Designing a minibinder for a Variovorax surface-adhesin E family protein

Target, a surface-adhesin E family protein from Variovorax (possibly a single domain of it): MEGVEVKRWLVWILWSGMALHARAGTDWFTVVGDPKDPNANTVQIDPEAAVMQGARKNMYMRVSRSTRRLNWESLAYRSYEARVAFDCREKKAEYMIATFYPDPLWRGLPAITTDYADQPKPMELRDFDPNPTERIIRAACRGVGGDVRP

Starting minibinder: MSAEEKVERKYRRLYRELSRKHPDADFVVRVLVSGDRAYFVFFDENGEDTAFSADYNLKTGKTKMYKFPARRGL

Structure prediction before any mutation:
């Protein structure tokens, strides 16, 4: 139609009509941070509700960040709840689905839920210093393939 | 005025204001509406690794602006 590319300042308008609550994990274990401090970087998992799915351990995880960040879809968030698949042999973790909150500490209405099952996203926790990834995986994988004594 | 019309007018105004302050930026805008809030993200795909967001309260008309690193991922 036109031979000149039009600026795309309005490309994406998303309306969120439903919040997927991560089964409201009922027994959150704090790996790092402080779930009462909106300015803390905080990670919690619910190991009691974990489910084995093949060679992976699927677990609810929630994260509150001390600063505003972008998700993979370039939407801003302060916190999220997720279902994470932990590979306890390879010591890796991937997000299967995540529900994002504009506010810290999972407060208010969730903004959007994104399903990553077809292209799982790596759990990296960028700019989280010290980076807790190994600690989270170790906590999530307790009692699977190794940590029997405690 | 409908929520859609409020959101449209607001992002046009924010885009104009940000573009004036950052004339070399080529902003892309993402908008998410949830409840009585609209959330805007402006980022320059070819520019600095900096993003701007606005939290717009559709009931009160108040807006809060934020500047933060545009690094994507979790």
């Amino acid at each position: 139609m036109e031979g000149v590319e039009v600026k795309r300042w309005l490309v994406w308008i998303l309306w969120s009509g439903m919040a997927l609550h991560a089964r409201a994990g009922t027994d959150w274990f704090t790996v790092v941070g402080d779930p009462k401090d909106p300015n803390a970087n905080t990670v919690q998992i619910d190991p009691e509700a974990a489910v084995m799915q093949g060679a992976r351990k699927n677990m609810y995880m929630r994260v509150s960040r001390s600063t505003r960040r972008l998700n993979w879809e370039s939407l801003a968030y302060r916190s999220y709840e997720a279902r994470v698949a932990f590979d306890c042999r390879e010591k890796k973790a991937e997000y299967m689905i995540a529900t994002f909150y504009p506010d810290p500490l999972w407060r208010g209405l969730p903004a959007i839920t994104t399903d990553y099952a077809d292209q799982p996203k790596p759990m990296e926790l960028r700019d989280f210093d010290p980076n807790p990834t190994e600690r989270i995986i170790r906590a999530a994988c307790r009692g699977v393939g190794g940590d029997v004594r405690p | 005025m409908s929520a859609e019309e409020k959101v449209e007018r607001k992002y046009r105004r924010l885009y104009r204001e940000l573009s004036r302050k950052h004339p070399d930026a080529d902003f892309v805008v993402r908008v998410l509406v949830s409840g009585d809030r609209a959330y805007f993200v402006f980022f320059d795909e070819n520019g600095e690794d900096t993003a701007f967001s606005a939290d717009y309260n559709l009931k009160t008309g108040k807006t809060k602006m934020y500047k933060f690193p545009a690094r994507r991922g979790l």

All structures and binding changes here are computed, not measured: a model predicts each interface and judges it.

Round 1: what does A51W, in the binder's third strand, do to the starting design?

Result: The modelled interaction gets much weaker. Ala51 only grazes target Leu70, and with tryptophan there the model cannot place the binder reliably. The large indole ring may have no room. The starting design remains the template, the best design so far, on which each replacement is made.

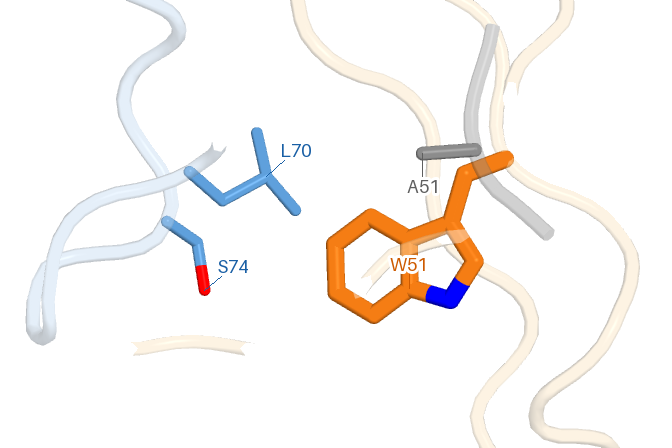
A51W beside target Leu70 and Ser74, with the old side chain gray, the new one orange and target residues blue. These views use one predicted model apiece and draw its polar contacts as dashes; the text goes by what most predictions agree on, which may be fewer bonds.

Round 2: how does the binder fare with F68D, in its fourth strand?

Result: Predicted affinity falls. Phe68 rests against target Arg68, Arg69 and Leu70, whereas aspartate reaches only Arg68, forming a salt bridge. Binder Arg71 also comes near the similarly charged target Arg69. The ion pair apparently cannot make up for the nonpolar contact with Leu70, and the template is unchanged.

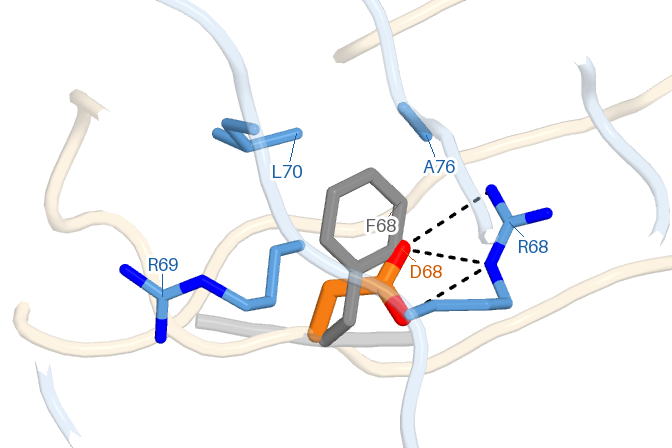
F68D with target Arg68, Arg69, Leu70 and Ala76.

Round 3: what follows from V41F, in the second strand?

Result: The modelled interaction gets weaker. Val41 sits against target Leu70, Leu75 and Ala76. Phenylalanine keeps Ala76 and reaches Arg68 but misses the leucines, while binder Phe43 moves from target Ser74 to Leu70. A compact side chain seems to fit this hydrophobic patch better, so valine stays.

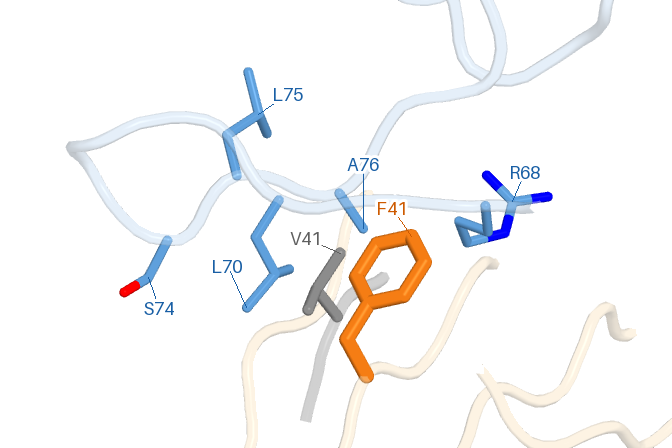
V41F with target Arg68, Leu70, Ser74, Leu75 and Ala76.

Round 4: what is the effect of V28W/Y66D, in the first and fourth strands?

Result: Predicted affinity drops. Val28 has no lasting contact with the target, while tryptophan reaches target Arg8. Asp66 turns the tyrosine's packing against target Arg68 into a salt bridge. Elsewhere, binder Leu32 loses target Ala111 and binder Val41 loses target Leu75. Either replacement could be responsible, and neither is kept.

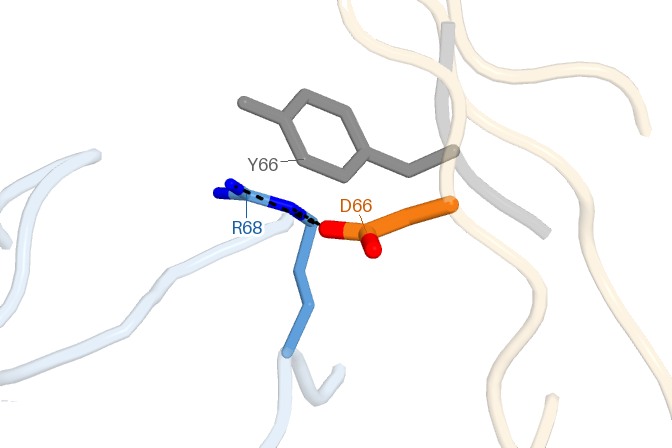
Y66D with target Arg68.

Round 5: what happens with V31A/L74A, in the first strand and at the C-terminus?

Result: The modelled interaction becomes far weaker, and no dependable complex emerges. Val31 makes no regular target contact. Leu74 nestles among target Asn71, Tyr77, Tyr80, Tyr95 and Phe100, and its backbone hydrogen-bonds to that of target Glu124 and Leu125. Alanine would leave this aromatic pocket underfilled, a likely cause, though V31A could also disturb the fold. The template stands.

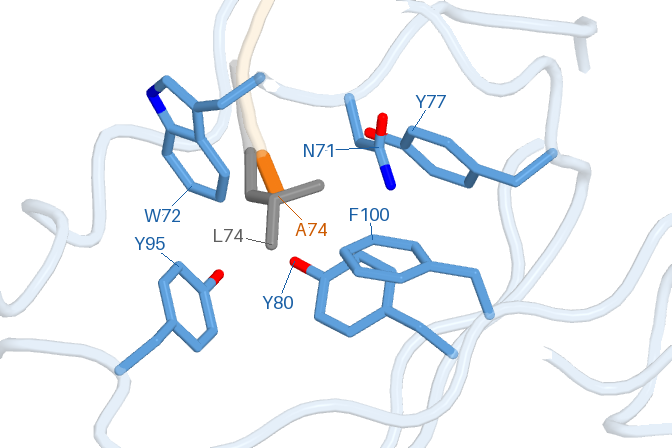
L74A with target Asn71, Trp72, Tyr77, Tyr80, Tyr95 and Phe100.

Round 6: how does R30K, in the first strand, compare with the template?

Result: Predicted affinity rises. Arg30 hydrogen-bonds to the backbone of target Glu73 and leans on Leu75, while lysine only brushes Glu73, Ser74 and Leu75. These lighter contacts do not explain the gain, although lysine does keep the positive charge near Glu73 with less bulk. R30K enters the template.

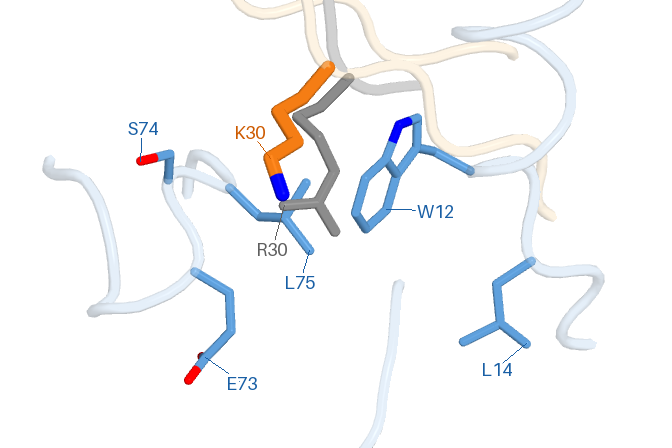
R30K with target Trp12, Leu14, Glu73, Ser74 and Leu75.

Round 7: what does D55I do in the third strand?

Result: The modelled interaction gets stronger. Asp55 has no consistent partner on the target, but isoleucine settles against target Pro102, taking over from binder Tyr39. Binder Arg37 also gains contact with target Leu109. A nonpolar side chain plausibly suits the proline ring better than a charge, and isoleucine is well suited to strands. The template now carries R30K/D55I.

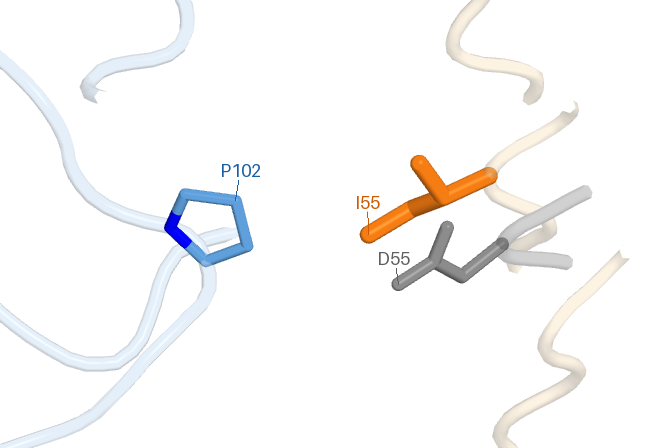
D55I with target Pro102.

Round 8: what comes of R71Y, in the binder's C-terminal loop?

Result: Predicted affinity falls sharply. In the template, Arg71 makes a backbone hydrogen bond with target Leu70. Tyrosine instead hydrogen-bonds to target Glu124 and lies against Arg126, while binder Arg37 loses target Leu109. The contacts do not readily account for so large a drop. Arginine is retained.

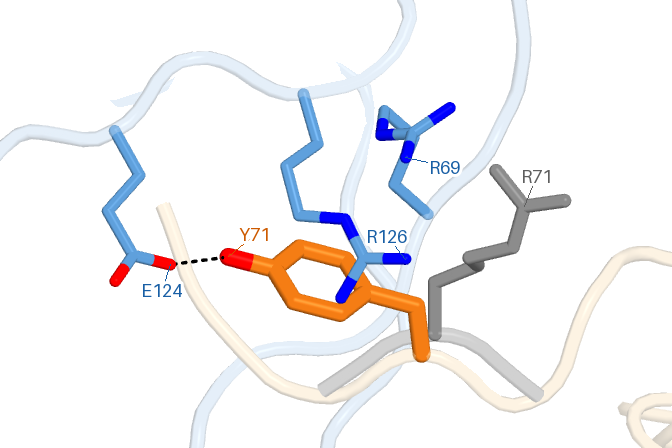
R71Y with target Arg69, Glu124 and Arg126, the old binder laid onto the new pose.

Round 9: how does the model respond to V28S/Y66T, in the first and fourth strands?

Result: The modelled interaction is much weaker, with no trustworthy placement of the binder. Val28 has no stable target contact but may support the fold, and threonine cannot offer target Arg68 the broad face that Tyr66 does. As in round 4, the two effects cannot be separated, and the template keeps both residues.

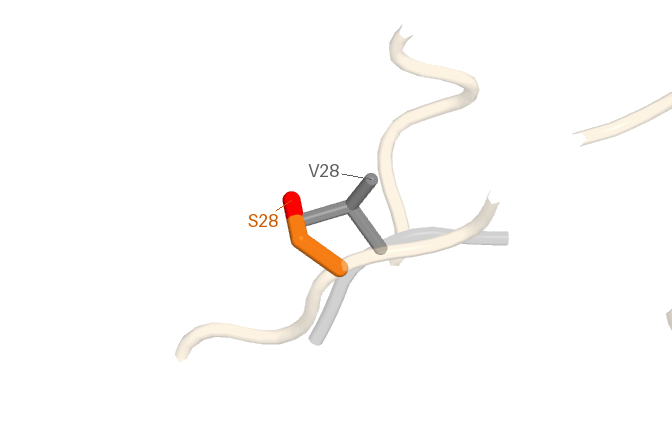
V28S, with no target residue close enough to be drawn.

Round 10: what does L74R do at the C-terminus?

Result: Predicted affinity falls steeply, and the binder's position becomes uncertain. Leu74 occupies the pocket formed by target Asn71, Trp72, Tyr77, Tyr80, Tyr95 and Phe100. Arginine would put a long, charged side chain into these largely aromatic surroundings. Together with round 5, this suggests a need for a medium-sized hydrophobic residue. Leucine stays.

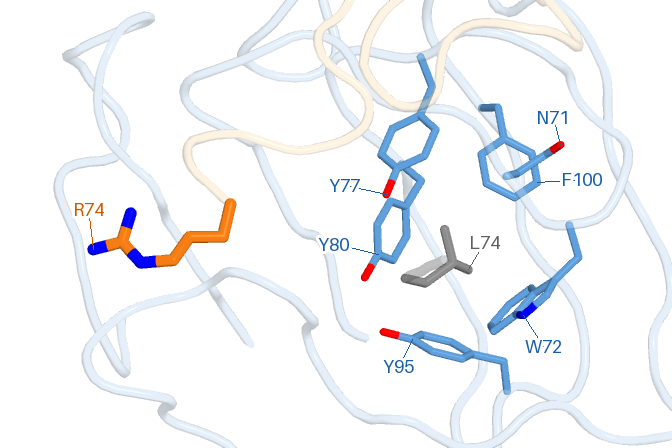
L74R with target Asn71, Trp72, Tyr77, Tyr80, Tyr95 and Phe100, the variant laid onto the earlier design's pose.

Round 11: how does Y39W, in the second strand, turn out?

Result: The modelled interaction gets far weaker. Tyr39 lies against target Leu75 and Ala111, but the tryptophan variant finds no convincing binding arrangement. Both residues are aromatic, so the wider ring or the missing hydroxyl may be the problem. The replacement is dropped.

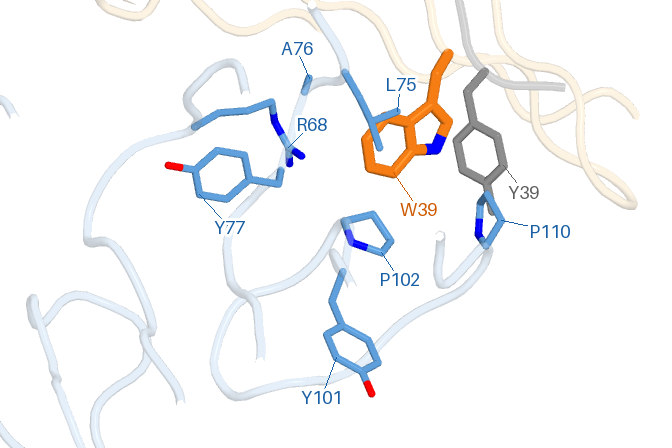
Y39W with target Arg68, Leu75, Ala76, Tyr77, Tyr101, Pro102 and Pro110.

Round 12: what is the effect of G73Y, in the C-terminal loop?

Result: Predicted affinity drops heavily, and the model cannot settle on a complex. The backbone of Gly73 hydrogen-bonds to target Arg69, Leu70 and Tyr77. Having no side chain, glycine can approach closely and bend in ways other residues resist, and tyrosine probably prevents this. The template keeps glycine.

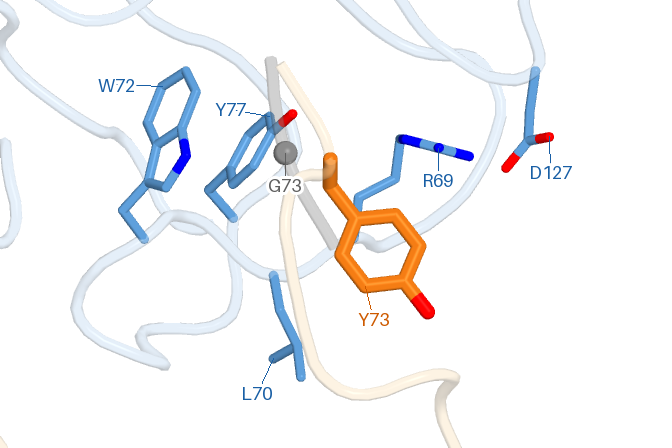
G73Y with target Arg69, Leu70, Trp72, Tyr77 and Asp127.

Round 13: what happens with F68Y, in the fourth strand?

Result: The modelled interaction becomes much weaker, leaving no reliable docked structure. Phe68 touches target Arg68, Arg69, Leu70 and Ala76. Tyrosine adds only a hydroxyl, but that may be too long or too polar here. Like the aspartate of round 2, it hints that the site prefers a nonpolar side chain. It is not carried forward.

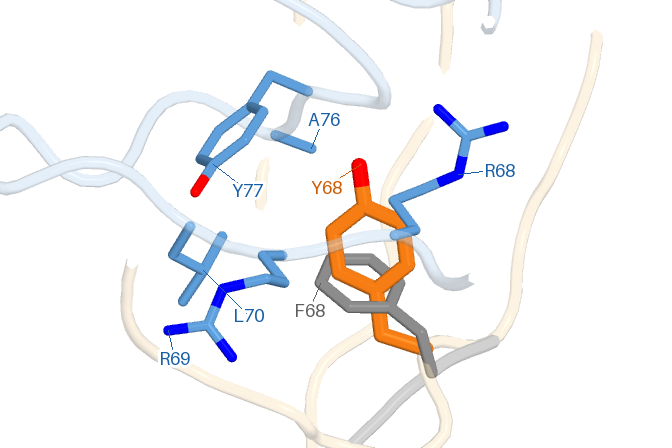
F68Y with target Arg68, Arg69, Leu70, Ala76 and Tyr77, the variant laid onto the earlier design's pose.

Round 14: how does the second strand respond to Y39W/F43N?

Result: Predicted affinity is far lower, again without a credible complex. The pair alters both Tyr39, which meets target Leu75 and Ala111, and Phe43, which meets target Ser74. Since Y39W alone has the same effect, this shows only that asparagine does not rescue it. The template is unchanged.

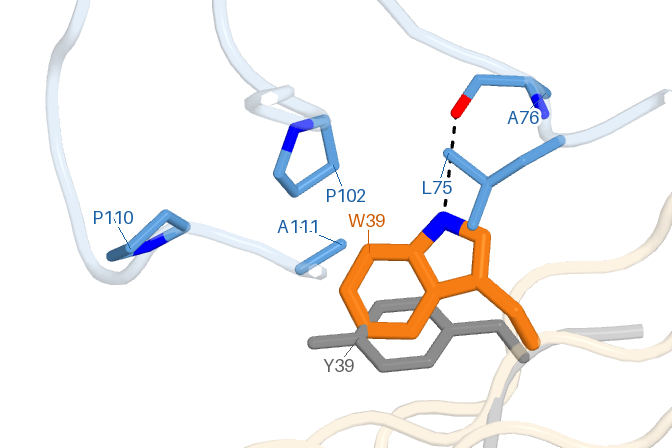
Y39W with target Leu75, Ala76, Pro102, Pro110 and Ala111.

Round 15: what follows from Y11F/R71E, in the helix and the C-terminal loop?

Result: The modelled interaction gets considerably weaker. Tyr11 skims target Lys7, and phenylalanine has no lasting contact. Glu71 keeps the backbone bond to target Leu70 and forms a salt bridge with target Arg69, but sits near the negative target Asp127. Binder Gly73 also loses its hydrogen bond to target Arg69. Round 8 makes the loss of arginine the likelier cause, though Y11F is untested alone. Neither is kept.

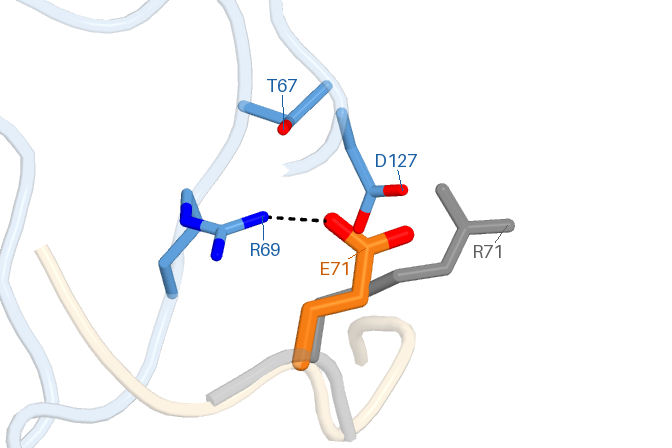
R71E with target Thr67, Arg69 and Asp127.

Round 16: what does R16E/M65L, in the helix and fourth strand, do?

Result: Predicted affinity stays about the same. Neither position engages the target consistently before or after, which probably explains why even a charge reversal is tolerated. Binder Arg37 loses target Leu109 at no evident cost. The template stays as it is.

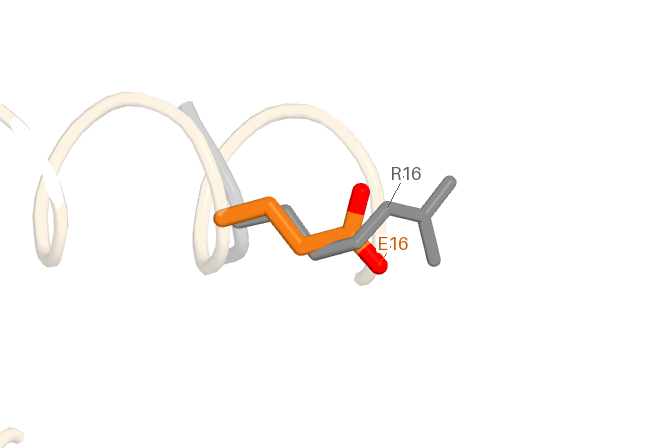
R16E, with no target residue near enough to be drawn.

Round 17: how does the binder fare with K30L, in the first strand?

Result: The modelled interaction gets much weaker, and the binder has no well-defined placement. In the template, Lys30 rests against target Ser74, next to the acidic Glu73. Arginine and lysine both support a complex, so the site may need a flexible, positively charged side chain. Lysine remains.

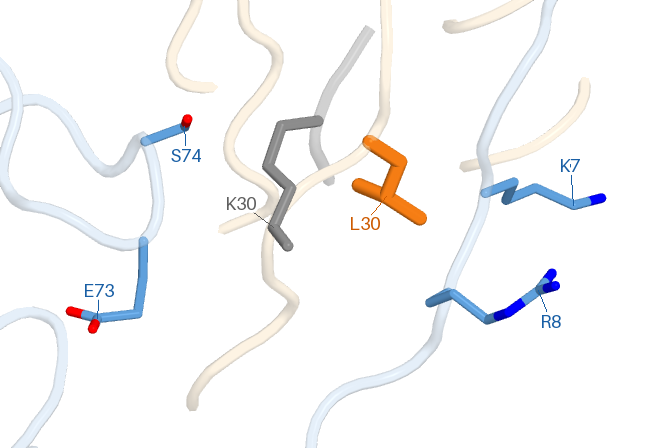
K30L with target Lys7, Arg8, Glu73 and Ser74, the variant laid onto the earlier design's pose.

Round 18: what comes of S53A/F68V, in the third and fourth strands?

Result: Predicted affinity rises. Ser53 grazes target Arg68 and Ala76, and alanine grazes only Ala76. Val68 keeps target Arg68 and Leu70 but gives up Arg69 and Ala76. The binder shifts, bringing its Phe43 onto target Leu70 and its Tyr39 back onto target Pro102 in place of Ile55. Binder Arg71 loses its backbone bond to Leu70 and nears the positive target Arg126. Smaller nonpolar side chains may let the sheet seat better, but neither replacement can be credited alone. Both join the template.

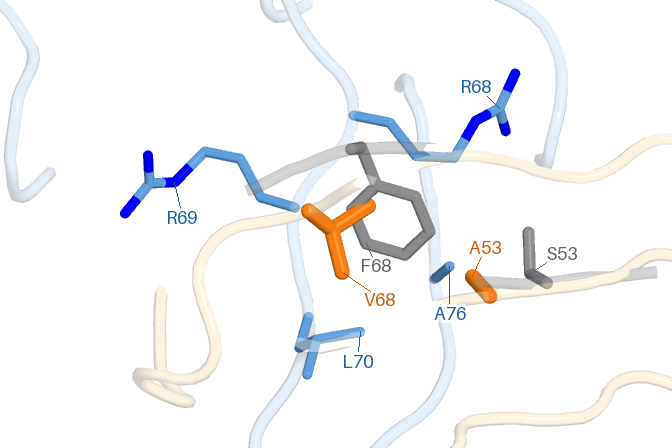
S53A/F68V with target Arg68, Arg69, Leu70 and Ala76.

The best design overall carries R30K/S53A/D55I/F68V. Its interface is confidently predicted, and its modelled interaction is far stronger than that of the starting design.

Final sequence: MSAEEKVERKYRRLYRELSRKHPDADFVVKVLVSGDRAYFVFFDENGEDTAFAAIYNLKTGKTKMYKVPARRGL

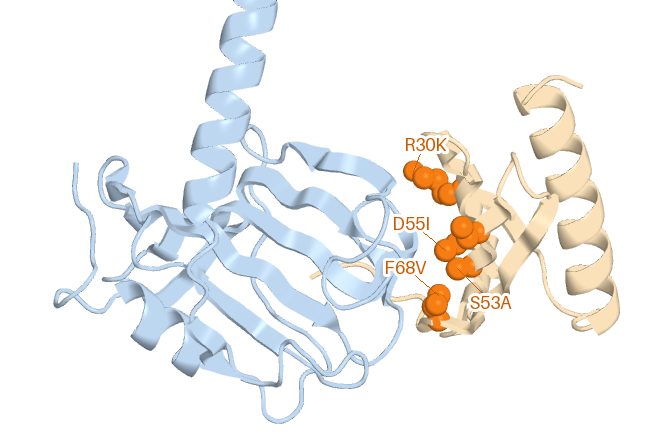
The whole final complex, with the target pale blue, the binder pale orange and side chains that differ from the start as orange spheres.

What does this target want from a binder?

The predictions favor a C-terminal tail that anchors the complex. Binder Leu74 fills the target's aromatic pocket and pairs its backbone with target Glu124 and Leu125. Binder Gly73 bonds to the backbone of target Leu70, and Arg72, never varied, contacts target Leu70, Trp72 and Ser74. Arginine is preferred to tyrosine at binder position 71, and apparently to glutamate, although its contacts do not show why.

On the binder's sheet, the predictions favor closely fitting, mostly nonpolar side chains. Val41, Phe43 and Val68 gather around target Leu70, with Val68 tested only alongside Ala53. Binder Tyr39 covers target Leu75, Pro102 and Ala111, binder Leu32 meets target Leu75 and Ile112, and binder Tyr66 lies against target Arg68. Lysine is the best residue tried at binder position 30, and isoleucine is preferred to aspartate at 55, even though its Pro102 contact does not last.

The predictions argue against extra bulk at binder positions 39, 41, 51 and 73, polar groups at 68, leucine at 30 and arginine at 74. They also caution against chasing the target's arginines with acidic residues, since every variant that forms such a salt bridge has lower predicted affinity than its template.